Scientist: The target is a helix-turn-helix transcriptional regulator from Mycobacteriales: MPSGSRTIGRAHAHMVDRIRTEMAMVEINQSRLAQLSGVPETTLSKILNSQSVLDVEQAGAIAGAFGLELWELIVPGHAISRSQRRKRERATQRTTAQ

The starting binder is a nanobody: QVQLAESGGGLVQPGGSLRLSCSASGGSFSIIRMGWYRQAPGKQRELVASIGMNDYPSTNYADSVKGRFTISRDNVEKRVYLEMNNLKPEDTAVYYCNAPGIRDDYWGQGTQVTVSS

Computed backbone of the complex, before any changes:
Amino acid sequence: MPSGSRTIGRAHAHMVDRIRTEMAMVEINQSRLAQLSGVPETTLSKILNSQSVLDVEQAGAIAGAFGLELWELIVPGHAISRSQRRKRERATQRTTAQ
Amino acid sequence: QVQLAESGGGLVQPGGSLRLSCSASGGSFSIIRMGWYRQAPGKQRELVASIGMNDYPSTNYADSVKGRFTISRDNVEKRVYLEMNNLKPEDTAVYYCNAPGIRDDYWGQGTQVTVSS
């Protein structure tokens, strides 16, 4: 195995925190996120527990499950929230006045 | 509401092939992933394959079907296909089209696949 170190650091921790926040907001668990994203649940568990790195394709799939662009998953929550709201409002067909 | 309709099931000999089709209508633009589950008598429903219907078209296959089954999509028509090759008796089940939502799953009626010598 290559001995090259891939540090699971602040960026990974931020993305995991963002993913967990989105899961809580829409009230879904890991199993549901796996269904929505297509990322196998065991892989998702390792990612969320910082036991495996999150690659770009997995990040994109997870962002897509929440209706987010990849960059919205990466950028801190305040900026993502403004951008997310505008995109979701333009994209949604639901009459969600409530 | 999303409505899913399956077709293509049937009776086939071991080693044979079938192609399942599923179409989505009614709100299908909101679907981000579609796939197939199956349920054999006395067993729990299990994932067979799924594919992304958005900008991230990743595939996911059950280990038992890798190399034999291929999922594909027509994102314009909101259709998915399951090409099933080298079928085995253990593939006998009712196959259900599925599209998960945030809170609600959407399911088709199911199509029977029987692999019998």
């Amino acid at each position: 195995m290559p001995s090259g170190s891939r540090t699971i650091g602040r960026a990974h921790a931020h993305m995991v925190d963002r993913i967990r926040t989105e899961m809580a907001m829409v009230e879904i668990n890991q199993s549901r996120l796996a269904q929505l994203s297509g990322v196998p649940e065991t892989t998702l568990s390792k990612i969320l527990n910082s036991q495996s790195v999150l690659d770009v394709e997995q990040a994109g799939a997870i962002a897509g499950a929440f209706g987010l662009e990849l960059w919205e998953l990466i950028v801190p929550g305040h900026a993502i929230s403004r951008s997310q709201r505008r995109k979701r409002e333009r994209a949604t067909q639901r009459t969600t006045a409530q | 509401q999303v409505q899913l309709a399956e077709s293509g099931g049937g009776l086939v000999q071991p080693g044979g092939s079938l192609r399942l089709s599923c179409s989505a209508s009614g709100g299908s633009f909101s679907i981000i992933r579609m796939g197939w589950y199956r349920q054999a008598p006395g067993k729990q429903r299990e994932l067979v394959a799924s594919i992304g219907m958005n900008d991230y078209p990743s595939t996911n296959y059950a280990d038992s079907v890798k190399g034999r089954f291929t999922i594909s999509r027509d994102n314009v028509e909101k259709r998915v296909y399951l090409e099933m090759n080298n079928l085995k008796p253990e593939d006998t089940a009712v196959y259900y089209c599925n599209a998960p939502g945030i809170r609600d799953d959407y399911w088709g009626q199911g199509t029977q696949v029987t692999v019998s010598s």

How does it sit?

Colleague: It has no reliably predicted position on the target. All structures and binding effects here are computed, with no binder made or tested. Numbering runs sequentially along each chain, not by an antibody scheme.

Scientist: Does p.Gly52Leu/p.Tyr56Met, in the nanobody's CDR2 loop, make it a better binder?

Colleague: No, a worse one is predicted. It adds bulk at 52 and removes an aromatic ring at 56, but no dependable contacts explain the loss.

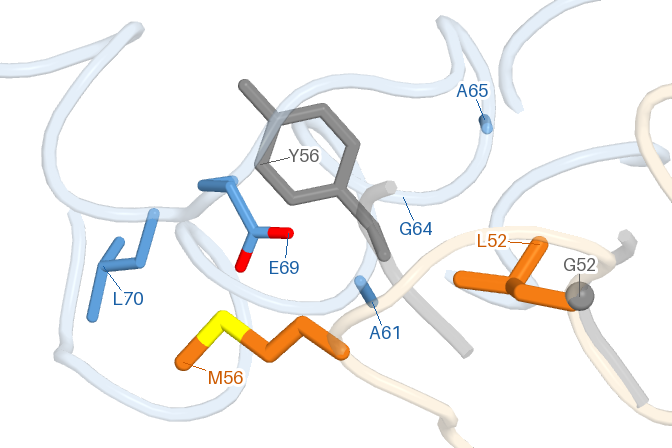
The p.Gly52Leu/p.Tyr56Met sites, with old side chains gray, new ones orange, and target residues, including Ala61 and Glu69, blue. Here and below, any dashes link polar atoms that lie close in one sampled model; a bond that most other predictions lack is treated as absent in the text.

Scientist: How would p.Arg33Gln/p.Pro100Phe/p.Arg103Asp, across CDR1 and CDR3, change the interaction?

Colleague: It is expected to weaken it. Two positive charges go and a negative one arrives, but the placement stays uncertain, as does the cause.

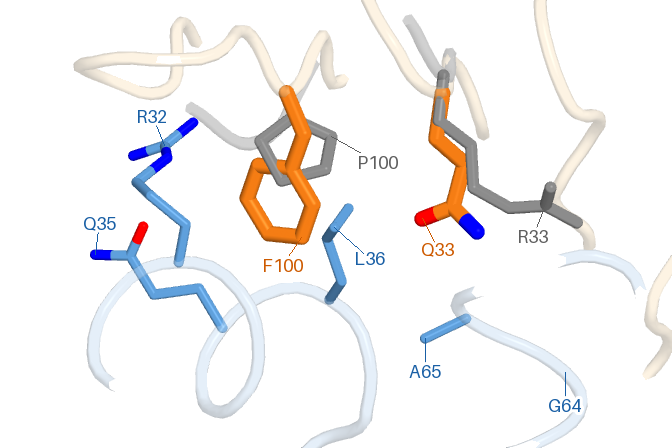
Mutations p.Arg33Gln/p.Pro100Phe with target Arg32, Gln35 and Leu36.

Scientist: Would ordering p.Phe29Trp/p.Ile102Pro, in the same loops, give me a better binder?

Colleague: No, a worse one, by prediction. Proline might restrict CDR3 unhelpfully, though there is no trustworthy pose to judge from.

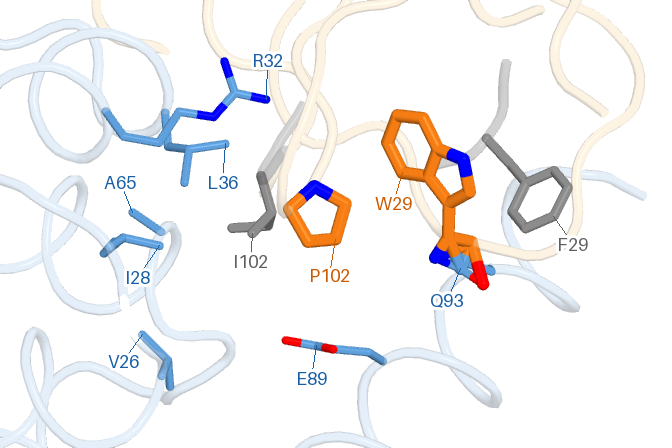
Mutations p.Phe29Trp/p.Ile102Pro with target Val26, Ile28 and Gln93.

Scientist: What's the verdict on p.Tyr56Met alone?

Colleague: Unfavorable: weaker predicted binding. The pose remains unsettled, but this mutant suggests that tyrosine offers something flexible methionine lacks.

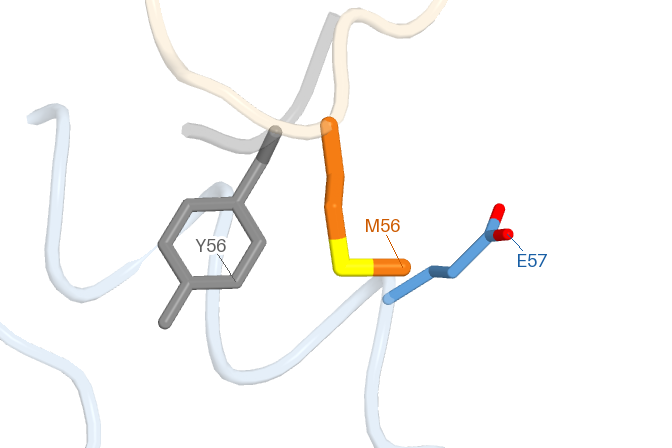
Mutation p.Tyr56Met with target Glu57.

Scientist: Does p.Phe29Leu/p.Arg33Glu/p.Ile102Lys make the association less stable?

Colleague: Yes, less stable in the model. It reverses a CDR1 charge and adds a charge to CDR3, but without a credible pose I can't assign blame.

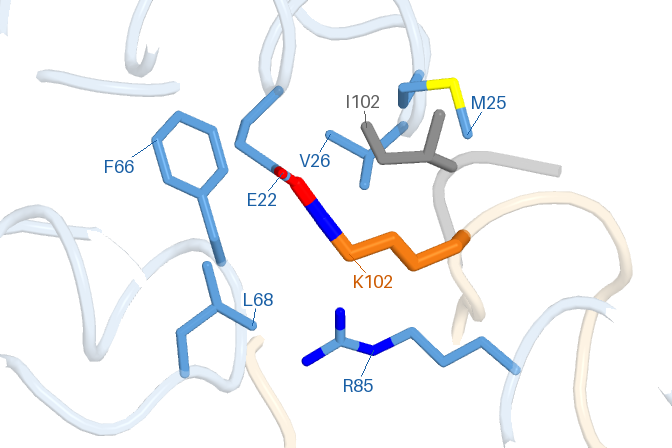
Mutation p.Ile102Lys with target Glu22, Met25 and Val26.

Scientist: Briefly: p.Phe29Ser/p.Asn54Thr/p.Arg103Lys, one mutation per loop, and binding?

Colleague: It improves predicted binding and becomes the working design. A pose emerges, with the backbone of Lys103 hydrogen-bonding to target Arg32. Ser29 and Thr54 make no consistent contact, and no single mutation can take the credit.

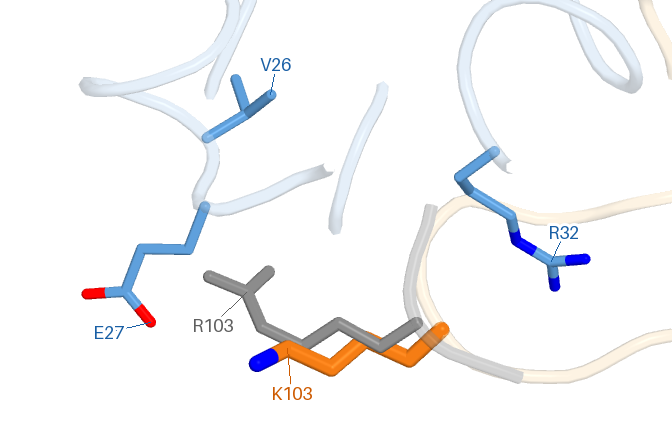
Mutation p.Arg103Lys with target Val26, Glu27 and Arg32.

Scientist: Pro100 in CDR3 rests against Gln35 and Leu36 on a target helix. Does p.Pro100Ala make a better binder?

Colleague: Yes, a far better one is predicted, so it carries forward. Alanine only grazes that helix, but binder Arg33 shifts its packing from target Ser37 to Leu36, Ser58 bonds to target Ser37's backbone, and Ile102 meets target Ile28. Removing proline's backbone constraint may let the loops settle.

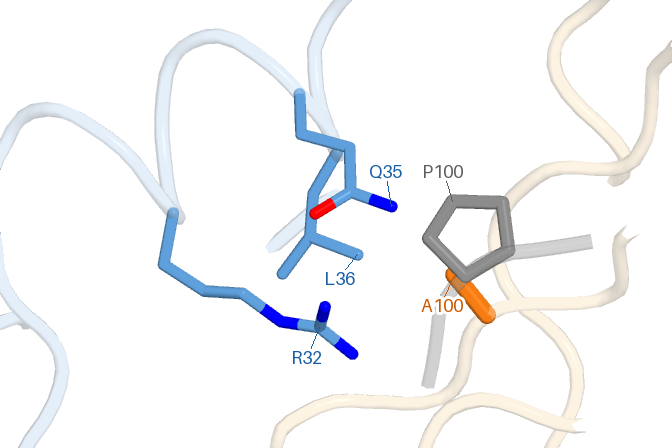
Mutation p.Pro100Ala with target Arg32, Gln35 and Leu36.

Scientist: Binder Tyr56 lies against target Gly60 and Leu70, hydrogen-bonding to Glu69 and Leu70's backbone. Ser58 has its backbone partner, and Lys103 pairs with target Glu27. How would p.Tyr56Asn/p.Ser58Asn/p.Lys103Phe change the interaction?

Colleague: It would weaken it in the model, and the pose shifts. Asn58 keeps the bond and Phe103 finds target Arg86, but Asn56 only skims the surface. Losing the tyrosine contacts and the salt bridge probably outweighs the gains.

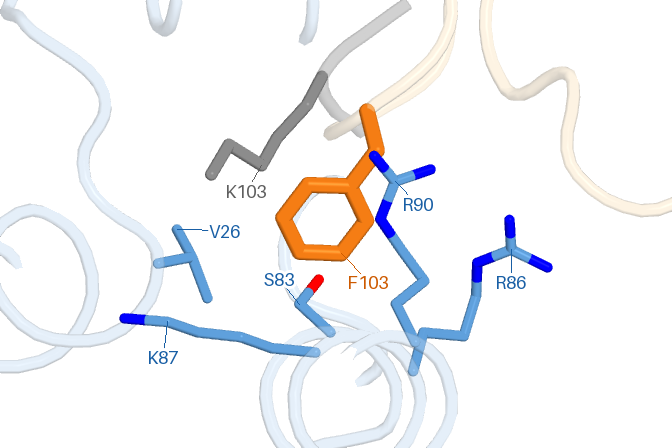
Mutation p.Lys103Phe with target Val26, Arg86 and Arg90.

Scientist: Binder Gly52 makes no lasting contact. Would ordering p.Gly52Leu give me a better binder?

Colleague: No, a far worse one is predicted. Leucine reaches target Ala61 and Gly64, but Tyr56 loses both hydrogen bonds and its packing against target Leu70. The extra bulk seems to displace a more valuable neighbor.

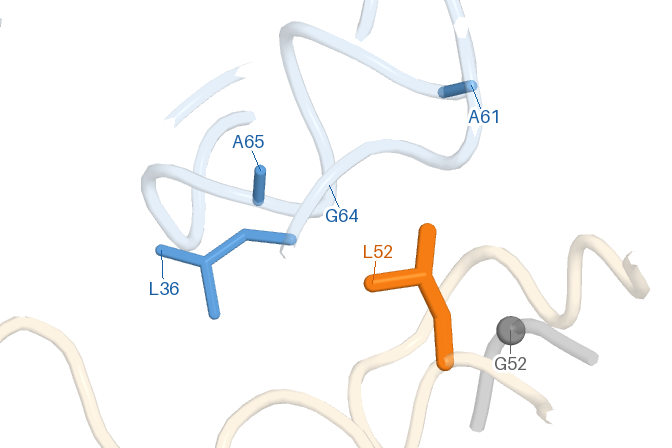
Mutation p.Gly52Leu with target Ala61, Gly64 and Ala65.

Scientist: Ile32 in CDR1 nestles against target Leu36 and Ala65, while Ser58 bonds to target Ser37. What's the verdict on p.Ile32Lys/p.Ser58Asp?

Colleague: Unfavorable: much weaker computed binding. Lys32 gains a salt bridge to target Glu89 but leaves Leu36, and Asp58 loses the hydrogen bond. Charge may suit either site poorly, but the effects can't be separated.

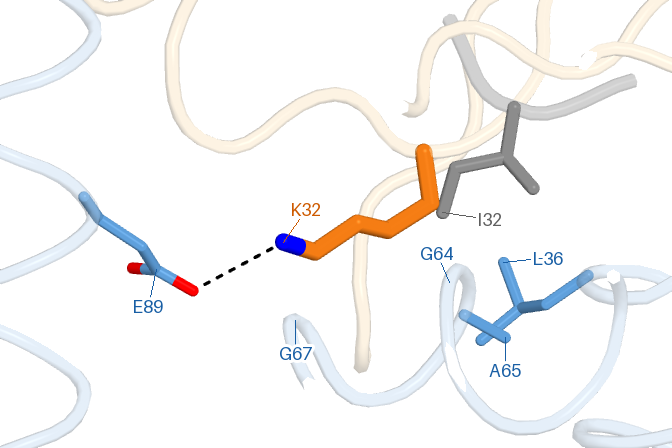
Mutation p.Ile32Lys with target Leu36, Ala65 and Glu89.

Scientist: Does p.Ile32Met, at that same nonpolar contact, make the association less stable?

Colleague: Yes, that is the prediction. Methionine touches target Gly67 instead of Leu36 and Ala65, and binder Ile102 loses target Ile28. Isoleucine's branched shape probably matters as well as its hydrophobicity.

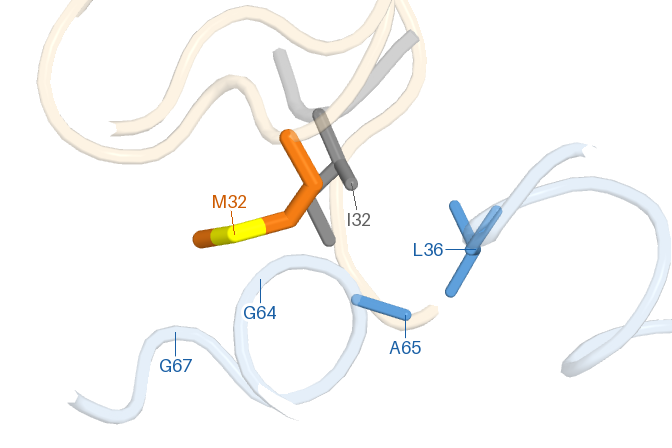
Mutation p.Ile32Met with target Leu36, Ala65 and Gly67.

Scientist: The backbone of binder Gly101 hydrogen-bonds to target Arg32. Briefly: p.Gly101Asn and binding?

Colleague: No real effect is predicted, so the working design keeps glycine. Asparagine makes the same bond, which presumably depends little on the side chain.

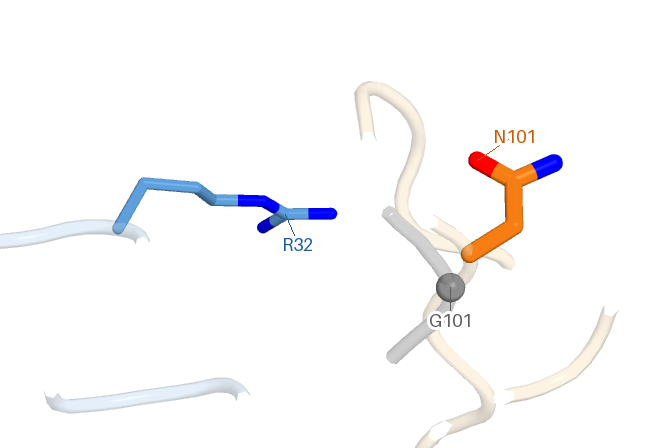
Mutation p.Gly101Asn with target Arg32.

Scientist: Binder Arg33 leans on target Leu36 and bonds to Ser37's backbone, while Lys103 pairs with target Glu27. Does p.Arg33Pro/p.Lys103His make a better binder?

Colleague: No, the model makes it far worse, with no reliable pose. Proline cannot donate that hydrogen bond, and mostly neutral histidine is a poor salt-bridge partner, so either could contribute.

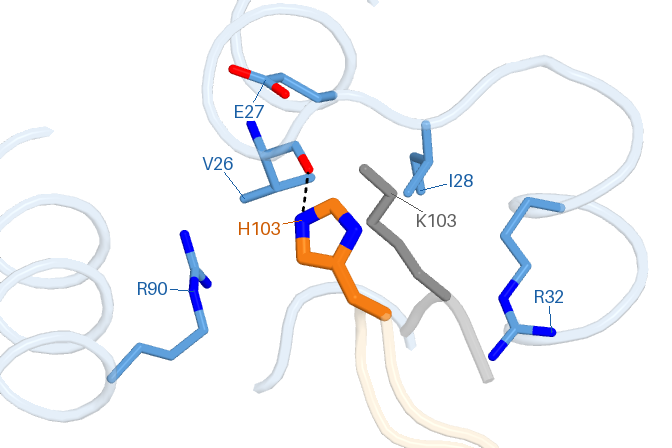
Mutation p.Lys103His with target Glu27, Ile28 and Arg32.

Scientist: How would p.Arg33Gln alone, beside target Leu36 and Ser37, change the interaction?

Colleague: It is predicted to weaken it. Glutamine merely brushes target residues 35 to 38. Hydrogen bonds also disappear from binder Tyr56 to target Glu69 and from framework Asn60 to target Gly38, so arginine's long reach may steady the wider interface.

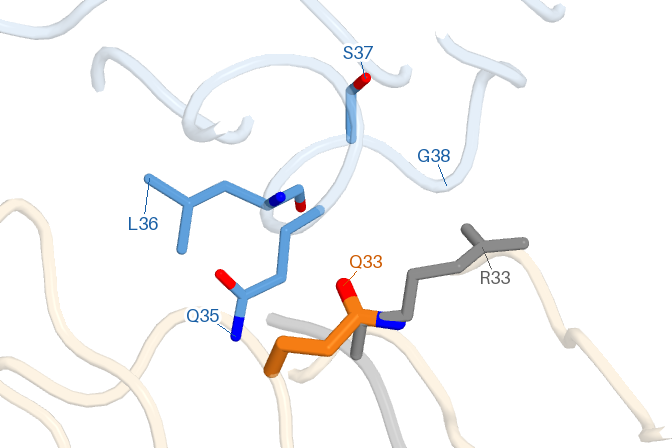
Mutation p.Arg33Gln with target Gln35, Leu36, Ser37 and Gly38.

Scientist: In CDR3, Asp104's backbone bonds to target Arg32, and Asp105 forms a salt bridge with that arginine and a hydrogen bond with target Gln35. Would ordering p.Asp104Tyr/p.Asp105Trp give me a better binder?

Colleague: No, a much worse one is expected, and its placement becomes uncertain. Swapping two acids for bulky aromatics probably spoils the charge match with the arginine.

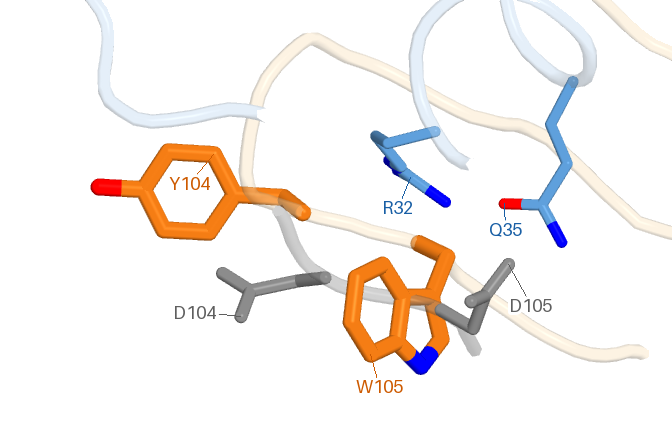
Mutations p.Asp104Tyr/p.Asp105Trp with target Arg32 and Gln35.

Scientist: Binder Arg33 contacts target Leu36 and Ser37, Asn98 grazes target Gln35, and Ile102 covers target Val26 and Ile28 while its backbone bonds to Arg32. What's the verdict on p.Arg33Tyr/p.Asn98Leu/p.Ile102Gln?

Colleague: Unfavorable: far weaker predicted binding, without a dependable pose. Polar glutamine on a nonpolar patch is one plausible cause, and losing the binder's arginine is another.

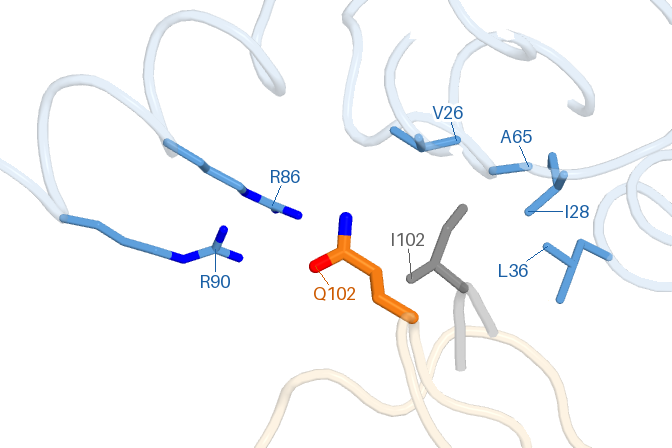
Mutation p.Ile102Gln with target Val26, Ile28 and Leu36.

Scientist: Binder Ala100 hardly reaches target Arg32, Gln35 and Leu36, and Gly101 has its backbone bond to that arginine. Does p.Ala100Leu/p.Gly101Thr make the association less stable?

Colleague: No, it is modelled as more stable, and both join the working design. Leu100 fits against target Gln35 and Leu36, and Thr101 keeps the backbone bond, although Asp105 loses its bond to target Gln35. Leucine may supply packing without proline's constraint, but threonine could also contribute.

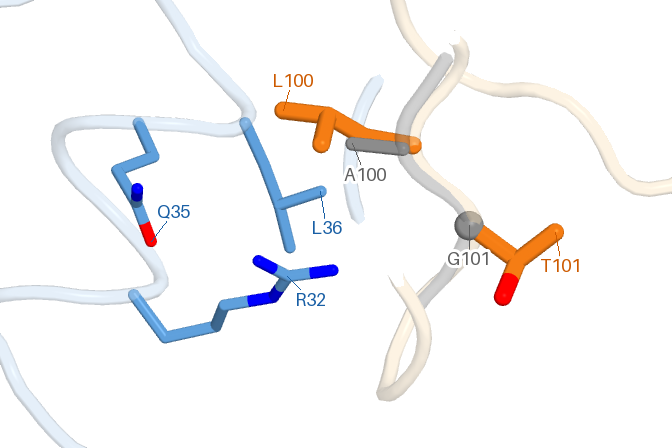
Mutations p.Ala100Leu/p.Gly101Thr with target Arg32, Gln35 and Leu36.

Scientist: Binder Arg33 rests on target Leu36, Asp55 sits near the like-charged target Glu69, and Asp104's backbone bonds to target Arg32. Briefly: p.Arg33His/p.Asp55Lys/p.Asp104Tyr and binding?

Colleague: It greatly impairs predicted binding. Yet His33 touches target Leu36 and bonds to its backbone, Lys55 forms a salt bridge with target Glu69, and Tyr104 keeps the backbone bond. These contacts don't explain the loss.

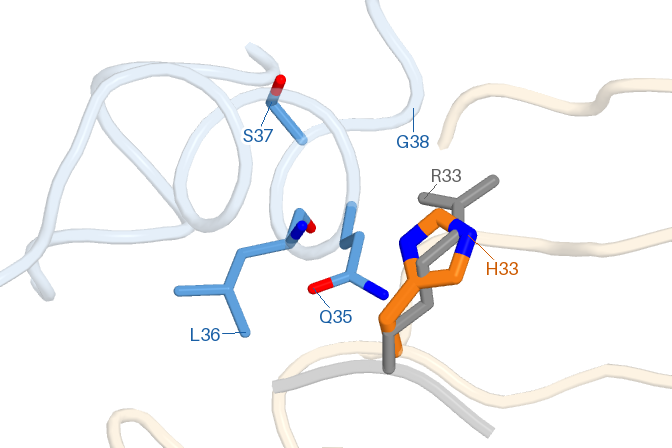
Mutation p.Arg33His with target Gln35, Leu36 and Ser37.

Scientist: Which design comes out best overall?

Colleague: The one carrying p.Phe29Ser/p.Asn54Thr/p.Pro100Leu/p.Gly101Thr/p.Arg103Lys, which has a confidently modelled interface and far better predicted binding than the start: QVQLAESGGGLVQPGGSLRLSCSASGGSSSIIRMGWYRQAPGKQRELVASIGMTDYPSTNYADSVKGRFTISRDNVEKRVYLEMNNLKPEDTAVYYCNALTIKDDYWGQGTQVTVSS

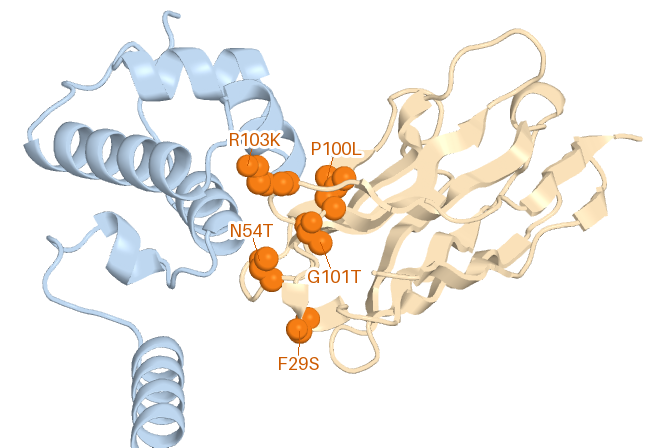
The whole final complex, with the target pale blue, the binder pale orange, and side chains that differ from the start as orange spheres.

Scientist: So what does this target want from a binder?

Colleague: The predictions favor surrounding target Leu36 with the binder's branched Ile32, long Arg33, and nonpolar Leu100 and Ile102, the last also covering target Val26 and Ile28. Target Arg32 takes backbone hydrogen bonds from binder positions 101, 102 and 104, plus an acidic partner at 105, while target Glu27 pairs with Lys103. In CDR2, they favor tiny Gly52 and aromatic, hydrogen-bonding Tyr56 against target Gly60, Glu69 and Leu70. Small polar Ser58 and framework Asn60 engage the target backbone at Ser37 and Gly38.

They disfavor proline at binder position 100, bulk at 52, paired aromatics at 104 and 105, and the replacements tried for Ile32, Arg33 and Tyr56. A new contact, even a salt bridge, does not ensure better predicted binding, especially when established contacts are lost.